Sequence changes in a 69-residue minibinder against a DUF1232 domain-containing protein

The target is a DUF1232 domain-containing protein from Cryobacterium arcticum.

Target sequence: MDVFQKLIPGFWECLRAELVVPDQAEIDRLRASVPTYVESLGSNRESAMRLGEDLGLLHSGWESRAEEAQRIVRAVTVYFLDTEDNVPDYYLSGLKDDDHVIAAAFTALGLARAESA

Starting binder sequence: SMDPLKRMLREAFRAGSDRKAMDAIRALIAYGQRQGLTISEVRARAAAAMEGGSPKRFYRLFWYVEQEQ

Backbone model:
Amino acid sequence: MDVFQKLIPGFWECLRAELVVPDQAEIDRLRASVPTYVESLGSNRESAMRLGEDLGLLHSGWESRAEEAQRIVRAVTVYFLDTEDNVPDYYLSGLKDDDHVIAAAFTALGLARAESA
Amino acid sequence: SMDPLKRMLREAFRAGSDRKAMDAIRALIAYGQRQGLTISEVRARAAAAMEGGSPKRFYRLFWYVEQEQ
Repeated sequence: MDVFQKLIPGFWECLRAELVVPDQAEIDRLRASVPTYVESLGSNRESAMRLGEDLGLLHSGWESRAEEAQRIVRAVTVYFLDTEDNVPDYYLSGLKDDDHVIAAAFTALGLARAESA
Repeated sequence: SMDPLKRMLREAFRAGSDRKAMDAIRALIAYGQRQGLTISEVRARAAAAMEGGSPKRFYRLFWYVEQEQ
């Protein structure tokens, strides 16, 4: 957890309440929501598809992940799926914050992202 | 004081204006740094001034302003 917090100090306050172990129904719903959300994104669809694939990797092997890893994966998935500000083109060009947060999850879990980005 | 800048930030968020919100954040950072505050301290004080709603938009816009540095 300390590694994750140190990688994204600017996002810690918005993520820390989401760092909980979900029940199975919740994580199944979150995992299923990712491709649906990606499909809804227009002008940044290619970048959103890559981030969706990254989230798929983070969710793979869910049952064998430690509780700390499950908390991180849930929190970054909830962050990615938050739609409140998906309106202007300037906003959509900002998938860089999602990329930053997801990259931090991979580093904290000791995992590699997909090579063919 | 930060109070006029915090008000400008709240008004920008109520108006749904990313440009005005980022302008307010730039002013808050400039003022806070002149007063010897760290970026983390400025972020915390600006966040505390925000009313309810999703926090993602605030932290996202703040982070984008940081990347301009």

All structures described here are computed models, and whether a replacement strengthened, weakened or left binding unchanged was likewise judged by computation, not measured.

Round 1 combined Met22→Phe on binder helix 2 with Lys56→Met and Arg60→Ile on helix 4. The triple variant underperformed the parent sequence in silico by a wide margin. In the parent sequence, Lys56 lay against target Tyr79 and Asp82, hydrogen-bonded to their backbone and formed a salt bridge with Asp98; Arg60 paired with Asp97 and hydrogen-bonded to the backbone of Tyr91 and Gly94. Met22 had no steady contact. The variant gave no reliable modelled pose, but removing two positive charges facing target acids probably hurt. The parent sequence was kept.

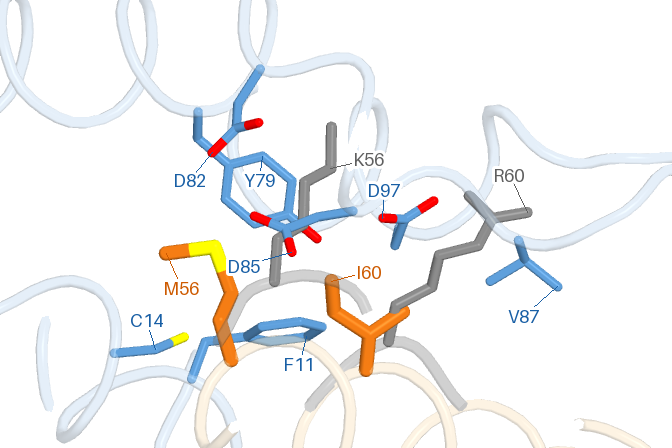
Close-up of Arg60→Ile and Lys56→Met near target Tyr79, Asp82 and Asp97, with the old side chains gray, the new ones orange and the target's residues blue. In every panel, a dashed line is a polar contact in that particular model; the text goes by what most predictions agree on, which may be fewer bonds.

Round 2 paired Lys56→Val with Arg60→Tyr, both on helix 4. In silico, this variant too fell far below the parent sequence. The same two charged contacts were at stake, and again no trustworthy pose emerged. Tyrosine can hydrogen-bond but cannot replace arginine's positive charge, which may be why it did not suffice. Neither replacement was carried forward.

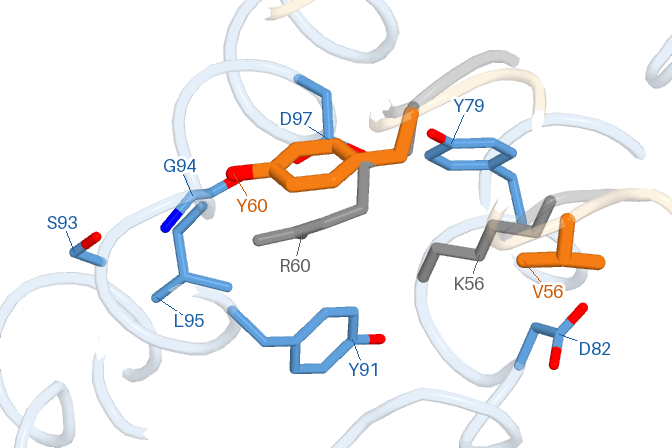
Close-up of Arg60→Tyr and Lys56→Val, laid onto the earlier design's pose, near target Tyr79, Asp82, Tyr91 and Asp97.

Round 3 introduced Lys20→Leu on helix 2 and Gly53→Phe in the loop before helix 4. The pair outperformed the parent sequence in silico, and both replacements were carried forward. Neither position had a steady target contact before or after. Elsewhere, the binder's Arg57 gained a contact with target Val87, but the contacts do not otherwise account for the gain, and the two replacements cannot be separated.

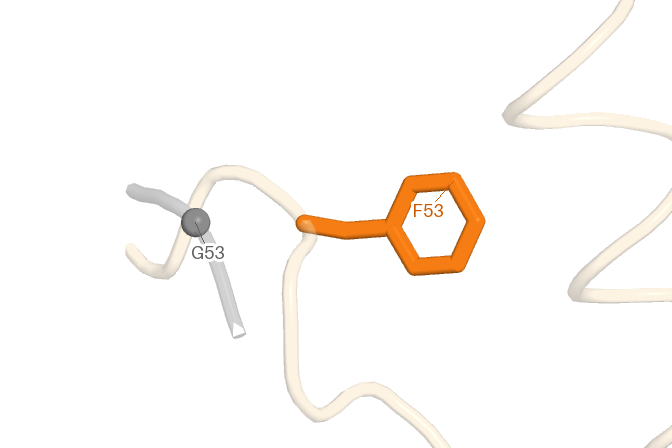
Close-up of Gly53→Phe, with no target residue close enough to be drawn.

Round 4 tested Arg60→Ala and Leu61→Glu, neighbors on helix 4. Together they underperformed the new parent sequence in silico. In that parent's model, Arg60 formed a salt bridge with target Glu84, hydrogen-bonded to the backbone of Leu92 and lay against Asp97. Ala60 kept only the Asp97 contact, while Glu61 still touched Leu92, as Leu61 had. Loss of the positive charge at 60 is a likely contributor. Both replacements were dropped.

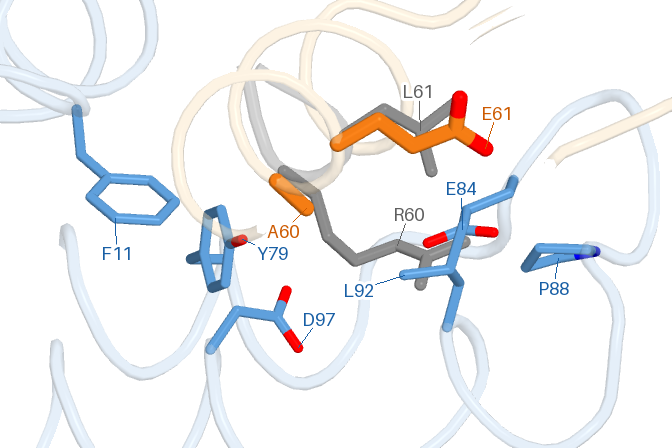
Close-up of Arg60→Ala and Leu61→Glu near target Glu84, Leu92 and Asp97.

Round 5 brought together Asp18→Ser on helix 2 and Lys56→Met and Tyr59→Phe on helix 4. Predicted binding was worse than the parent sequence's. Ser18 lost the contact with target Tyr91 and only grazed Pro88. Met56 still touched Tyr79 and Asp82 and reached Cys14 and Glu18, but gave up the salt bridge with Asp98. Phe59 kept Glu13 and Cys14 but not Phe11. The uncharged side chain at 56 probably suited these acids less well. The parent sequence stood.

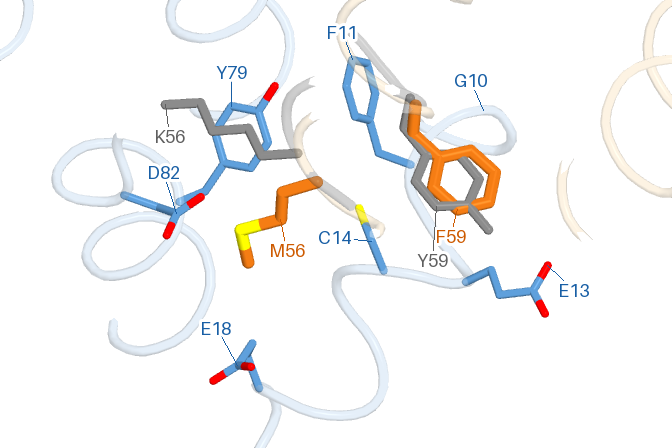
Close-up of Lys56→Met and Tyr59→Phe near target Phe11, Glu13, Cys14, Tyr79 and Asp82.

Round 6 joined Arg19→Glu on helix 2 to Trp63→Phe on helix 4. This variant also underperformed the parent sequence in silico. Arg19 had rested against target Tyr91; Glu19 had no steady contact. Phe63 still touched all four of tryptophan's partners, Phe11, Lys96, Asp97 and His100, though its smaller ring probably covered less surface. The two effects cannot be separated, and neither replacement was retained.

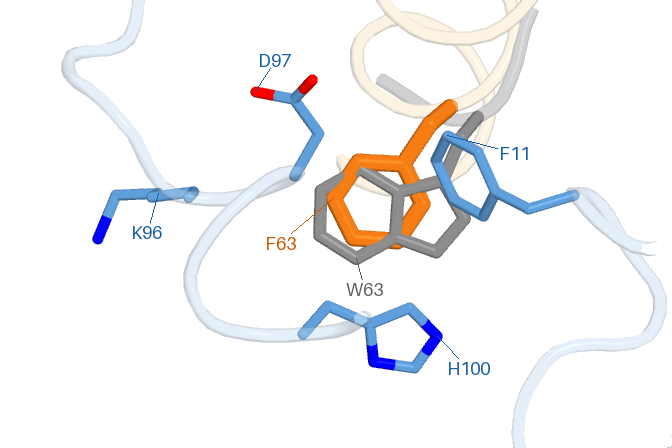
Close-up of Trp63→Phe near target Phe11, Lys96, Asp97 and His100.

Round 7 made Lys56→Arg and Arg60→Ser on helix 4. Computed performance dropped far below the parent sequence. Arg56 kept the backbone hydrogen bonds to target Tyr79 and Asp82 and bridged both Asp97 and Asp98, but lost contact with Glu84. Ser60 hydrogen-bonded to Asp97 without arginine's salt bridge to Glu84. The missing charge at 60 may explain much of the loss, although a cost from Arg56 cannot be excluded. The parent sequence remained.

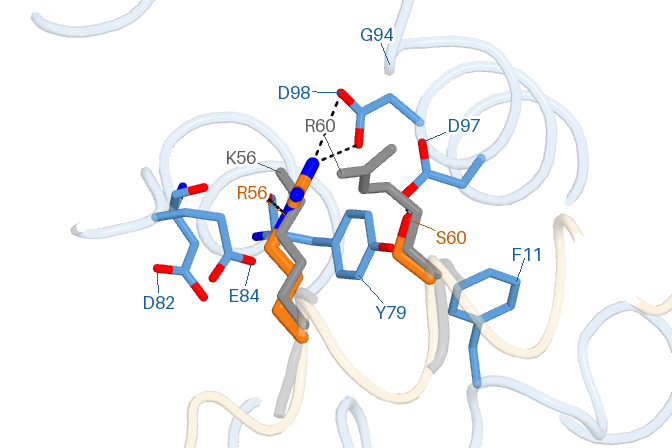
Close-up of Lys56→Arg and Arg60→Ser near target Tyr79, Asp82, Glu84, Asp97 and Asp98.

Round 8 combined Asp18→Thr on helix 2 with Arg60→Met and Tyr64→Thr on helix 4. The variant trailed the parent sequence by a large margin in silico. Thr18 moved from target Tyr91 to Leu92, and Met60 touched Ser93 and Asp97 but had no charge to offer Glu84. Tyr64 had covered Leu92, Lys96 and Asp97; the smaller Thr64 only brushed Ser93. Lost charge and lost contact area plausibly both contributed. None of the three was kept.

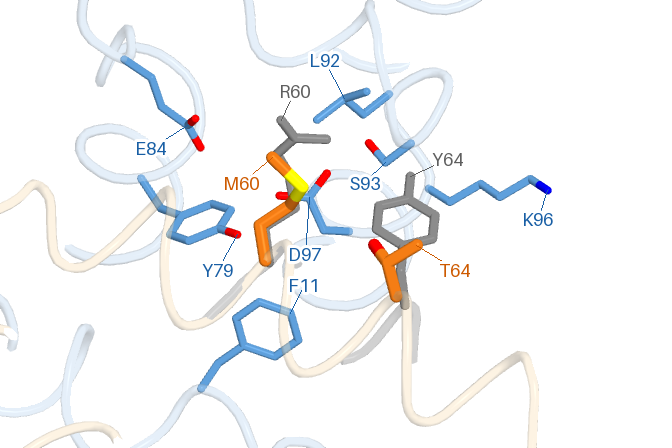
Close-up of Arg60→Met and Tyr64→Thr near target Glu84, Leu92, Ser93, Lys96 and Asp97.

Round 9 placed Asp18→Trp on helix 2 and Arg43→Ile on helix 3. By computation, the double variant was much worse than the parent sequence. Asp18 had touched target Tyr91 and Arg43 had touched Gly10, but the variant's pose was too uncertain to show what replaced those contacts. Tryptophan's bulk may have been hard to fit at 18, though isoleucine at 43 could equally be involved. The parent sequence was unchanged.

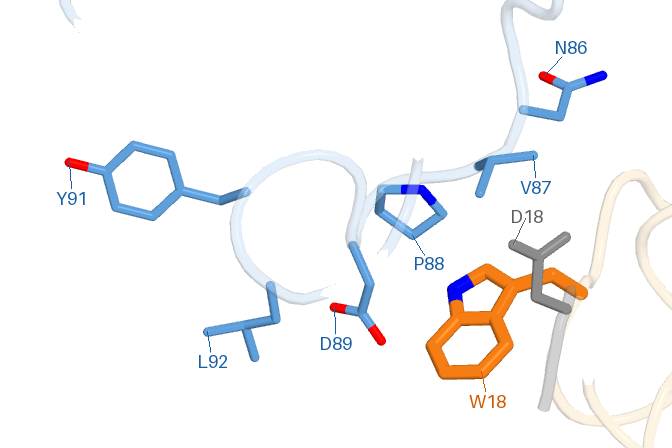
Close-up of Asp18→Trp near target Val87, Pro88, Asp89, Tyr91 and Leu92.

Round 10 tried Met22→Tyr on helix 2 with Arg60→Glu on helix 4. Together they underperformed the parent sequence heavily in silico. Met22 had contacted target Tyr91 and Leu92, while Arg60 faced Glu84 and Asp97. No dependable pose was obtained, but Glu60 would put a negative charge where the target is already acidic, a probable source of repulsion. Both replacements were set aside.

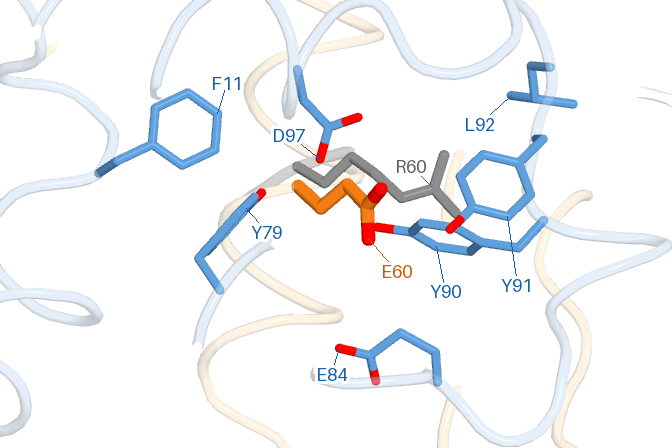
Close-up of Arg60→Glu near target Glu84, Tyr91, Leu92 and Asp97.

Round 11 comprised Arg19→Leu on helix 2 and Arg57→Lys and Tyr59→Val on helix 4. The result was a large predicted loss against the parent sequence. Leu19 kept the contact with target Tyr91. Lys57 exchanged Glu84 and Val87 for Asp85, and Val59 kept Phe11 and Cys14 but lost Glu13. The unaltered Lys56 also lost its salt bridge with Asp98. Valine's smaller, non-aromatic side chain probably filled the site at 59 less well. Nothing was carried forward.

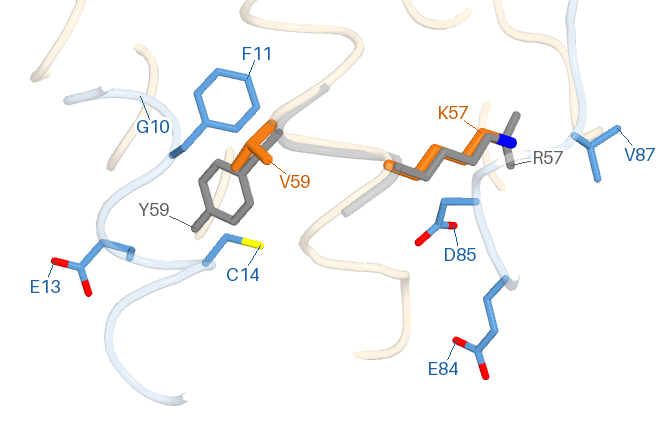
Close-up of Tyr59→Val and Arg57→Lys near target Phe11, Glu13, Cys14, Glu84, Asp85 and Val87.

Round 12 tested Ala27→Arg and Gly32→Ala on helix 2 and Pro55→Lys at the start of helix 4. In silico, the variant performed about level with the parent sequence, so the latter was retained. Positions 27 and 32 had no steady target contact before or after, and residue 55 touched Cys14 only lightly in either form. Such peripheral positions would be expected to matter little, although Arg19 did lose its contact with Tyr91.

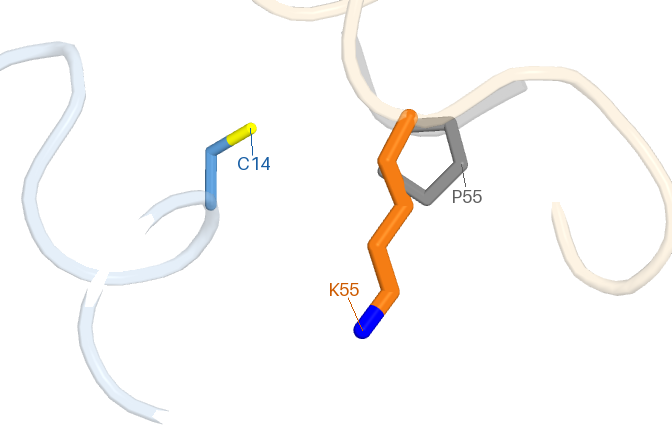
Close-up of Pro55→Lys near target Cys14.

Round 13 replaced three helix 4 residues: Lys56→Ala, Arg60→Met and Leu61→Ser. The combination fell far short of the parent sequence in silico. At stake were the contacts of Lys56 with target Tyr79, Asp82, Glu84 and Asp98, those of Arg60 with Glu84, Leu92 and Asp97, and that of Leu61 with Leu92. The variant's pose was unreliable, but losing two positive charges beside several acids is a likely cause. The parent sequence was kept.

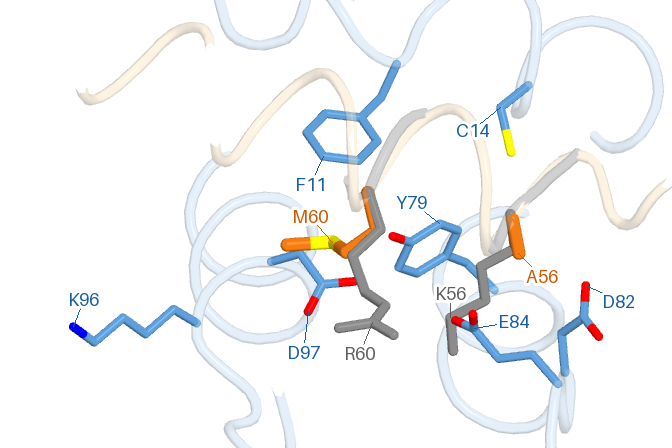
Close-up of Lys56→Ala and Arg60→Met, laid onto the earlier design's pose, near target Tyr79, Asp82, Glu84 and Asp97.

Round 14 changed the loop before helix 2 with Gly16→Met and Ser17→Arg. This pair underperformed the parent sequence in silico. Gly16 had formed a backbone-to-backbone hydrogen bond with target Asp89; Met16 lost it and made only slight contact with Asp85. Arg17 had no steady contact, despite the acids nearby. Glycine's lack of a side chain may have allowed the closer approach. Neither replacement was adopted.

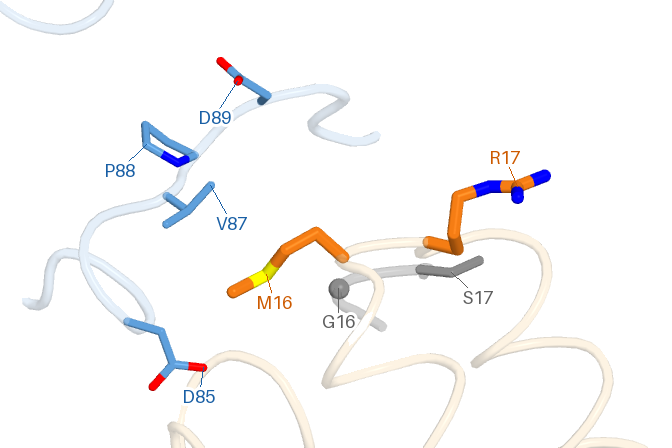
Close-up of Gly16→Met and Ser17→Arg near target Asp85, Val87, Pro88 and Asp89.

Round 15 combined Ala15→Lys on helix 1, Arg19→Lys on helix 2 and Arg43→Asn on helix 3. Against the parent sequence, the variant was predicted to be far worse. Ala15's slight contact with target Pro88 disappeared, while Lys19 still touched Tyr91. Asn43 made only marginal contact with Gly10, perhaps because it is shorter than arginine. No single replacement can be blamed, and all three were discarded.

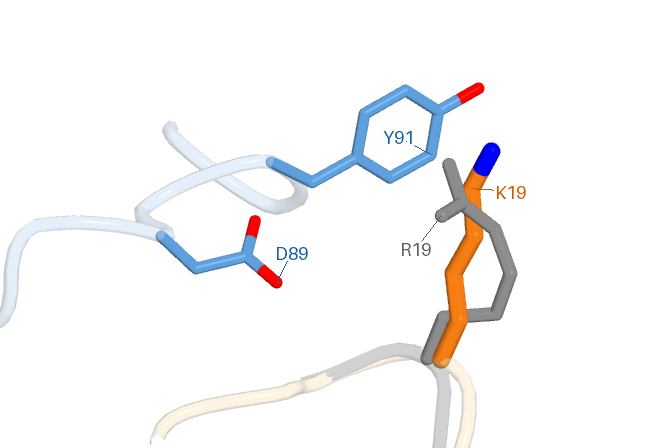
Close-up of Arg19→Lys near target Asp89 and Tyr91.

Round 16 joined Ile29→Leu on helix 2 to Pro55→Lys and Tyr64→Glu on helix 4. The triple variant outperformed the parent sequence in silico, and all three replacements were carried forward. Position 29 had no steady contact in either form, and Lys55 touched target Cys14 as lightly as Pro55 had. Glu64 gave up tyrosine's contacts with Leu92 and Lys96 and sat near Asp97, a like charge. Arg60 gained contact with Glu84, but overall the contacts do not explain the improvement.

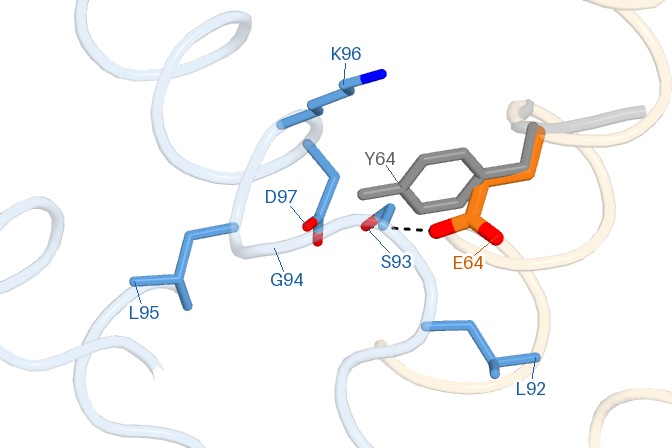
Close-up of Tyr64→Glu near target Leu92, Ser93, Lys96 and Asp97.

The best design overall was therefore the round 16 sequence, carrying Lys20→Leu, Gly53→Phe, Ile29→Leu, Pro55→Lys and Tyr64→Glu. It also outperformed the starting binder in silico.

Final binder sequence: SMDPLKRMLREAFRAGSDRLAMDAIRALLAYGQRQGLTISEVRARAAAAMEGFSKKRFYRLFWEVEQEQ

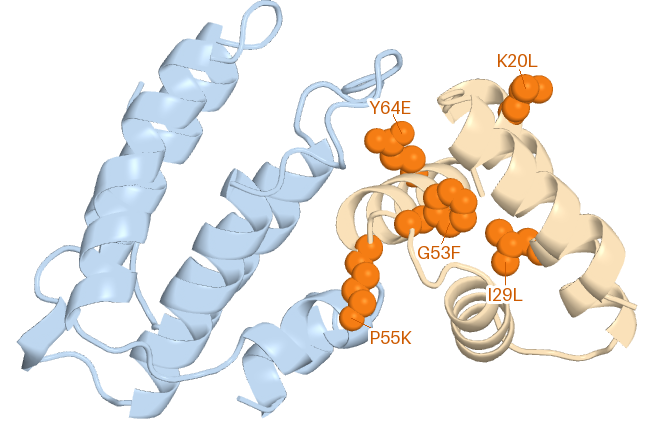
The whole final complex, with the target pale blue, the binder pale orange and the side chains that differ from the start shown as orange spheres.

For this target, the predictions favor a binder helix that sets positive and aromatic side chains against an acidic surface. Lysine at 56 is the best supported choice, facing Tyr79, Asp82, Glu84 and Asp98; every variant that replaced it, even with arginine, did worse. Arginine at 60, near Glu84 and Asp97, has similar support: neutral and negative substitutes all appeared in losing variants. These changes always came in combination, so their individual costs remain uncertain. Aromatic residues are favored at 59, against Phe11, Glu13 and Cys14, and at 63, against Phe11, Lys96, Asp97 and His100, with tyrosine and tryptophan preferred over the smaller side chains tried. Arginine at 43, beside Gly10, and glycine at 16, near Asp89, also look worth keeping, on thinner evidence. Positions 27, 32 and 55 appear tolerant. Position 64 is a caution against simple charge rules: glutamate was accepted there within a winning combination despite nearby Asp97, whereas threonine appeared in a losing one. The predictions advise against stripping positive charge from 56 and 60, shrinking the aromatic residues at 59 and 63, or placing tryptophan at 18.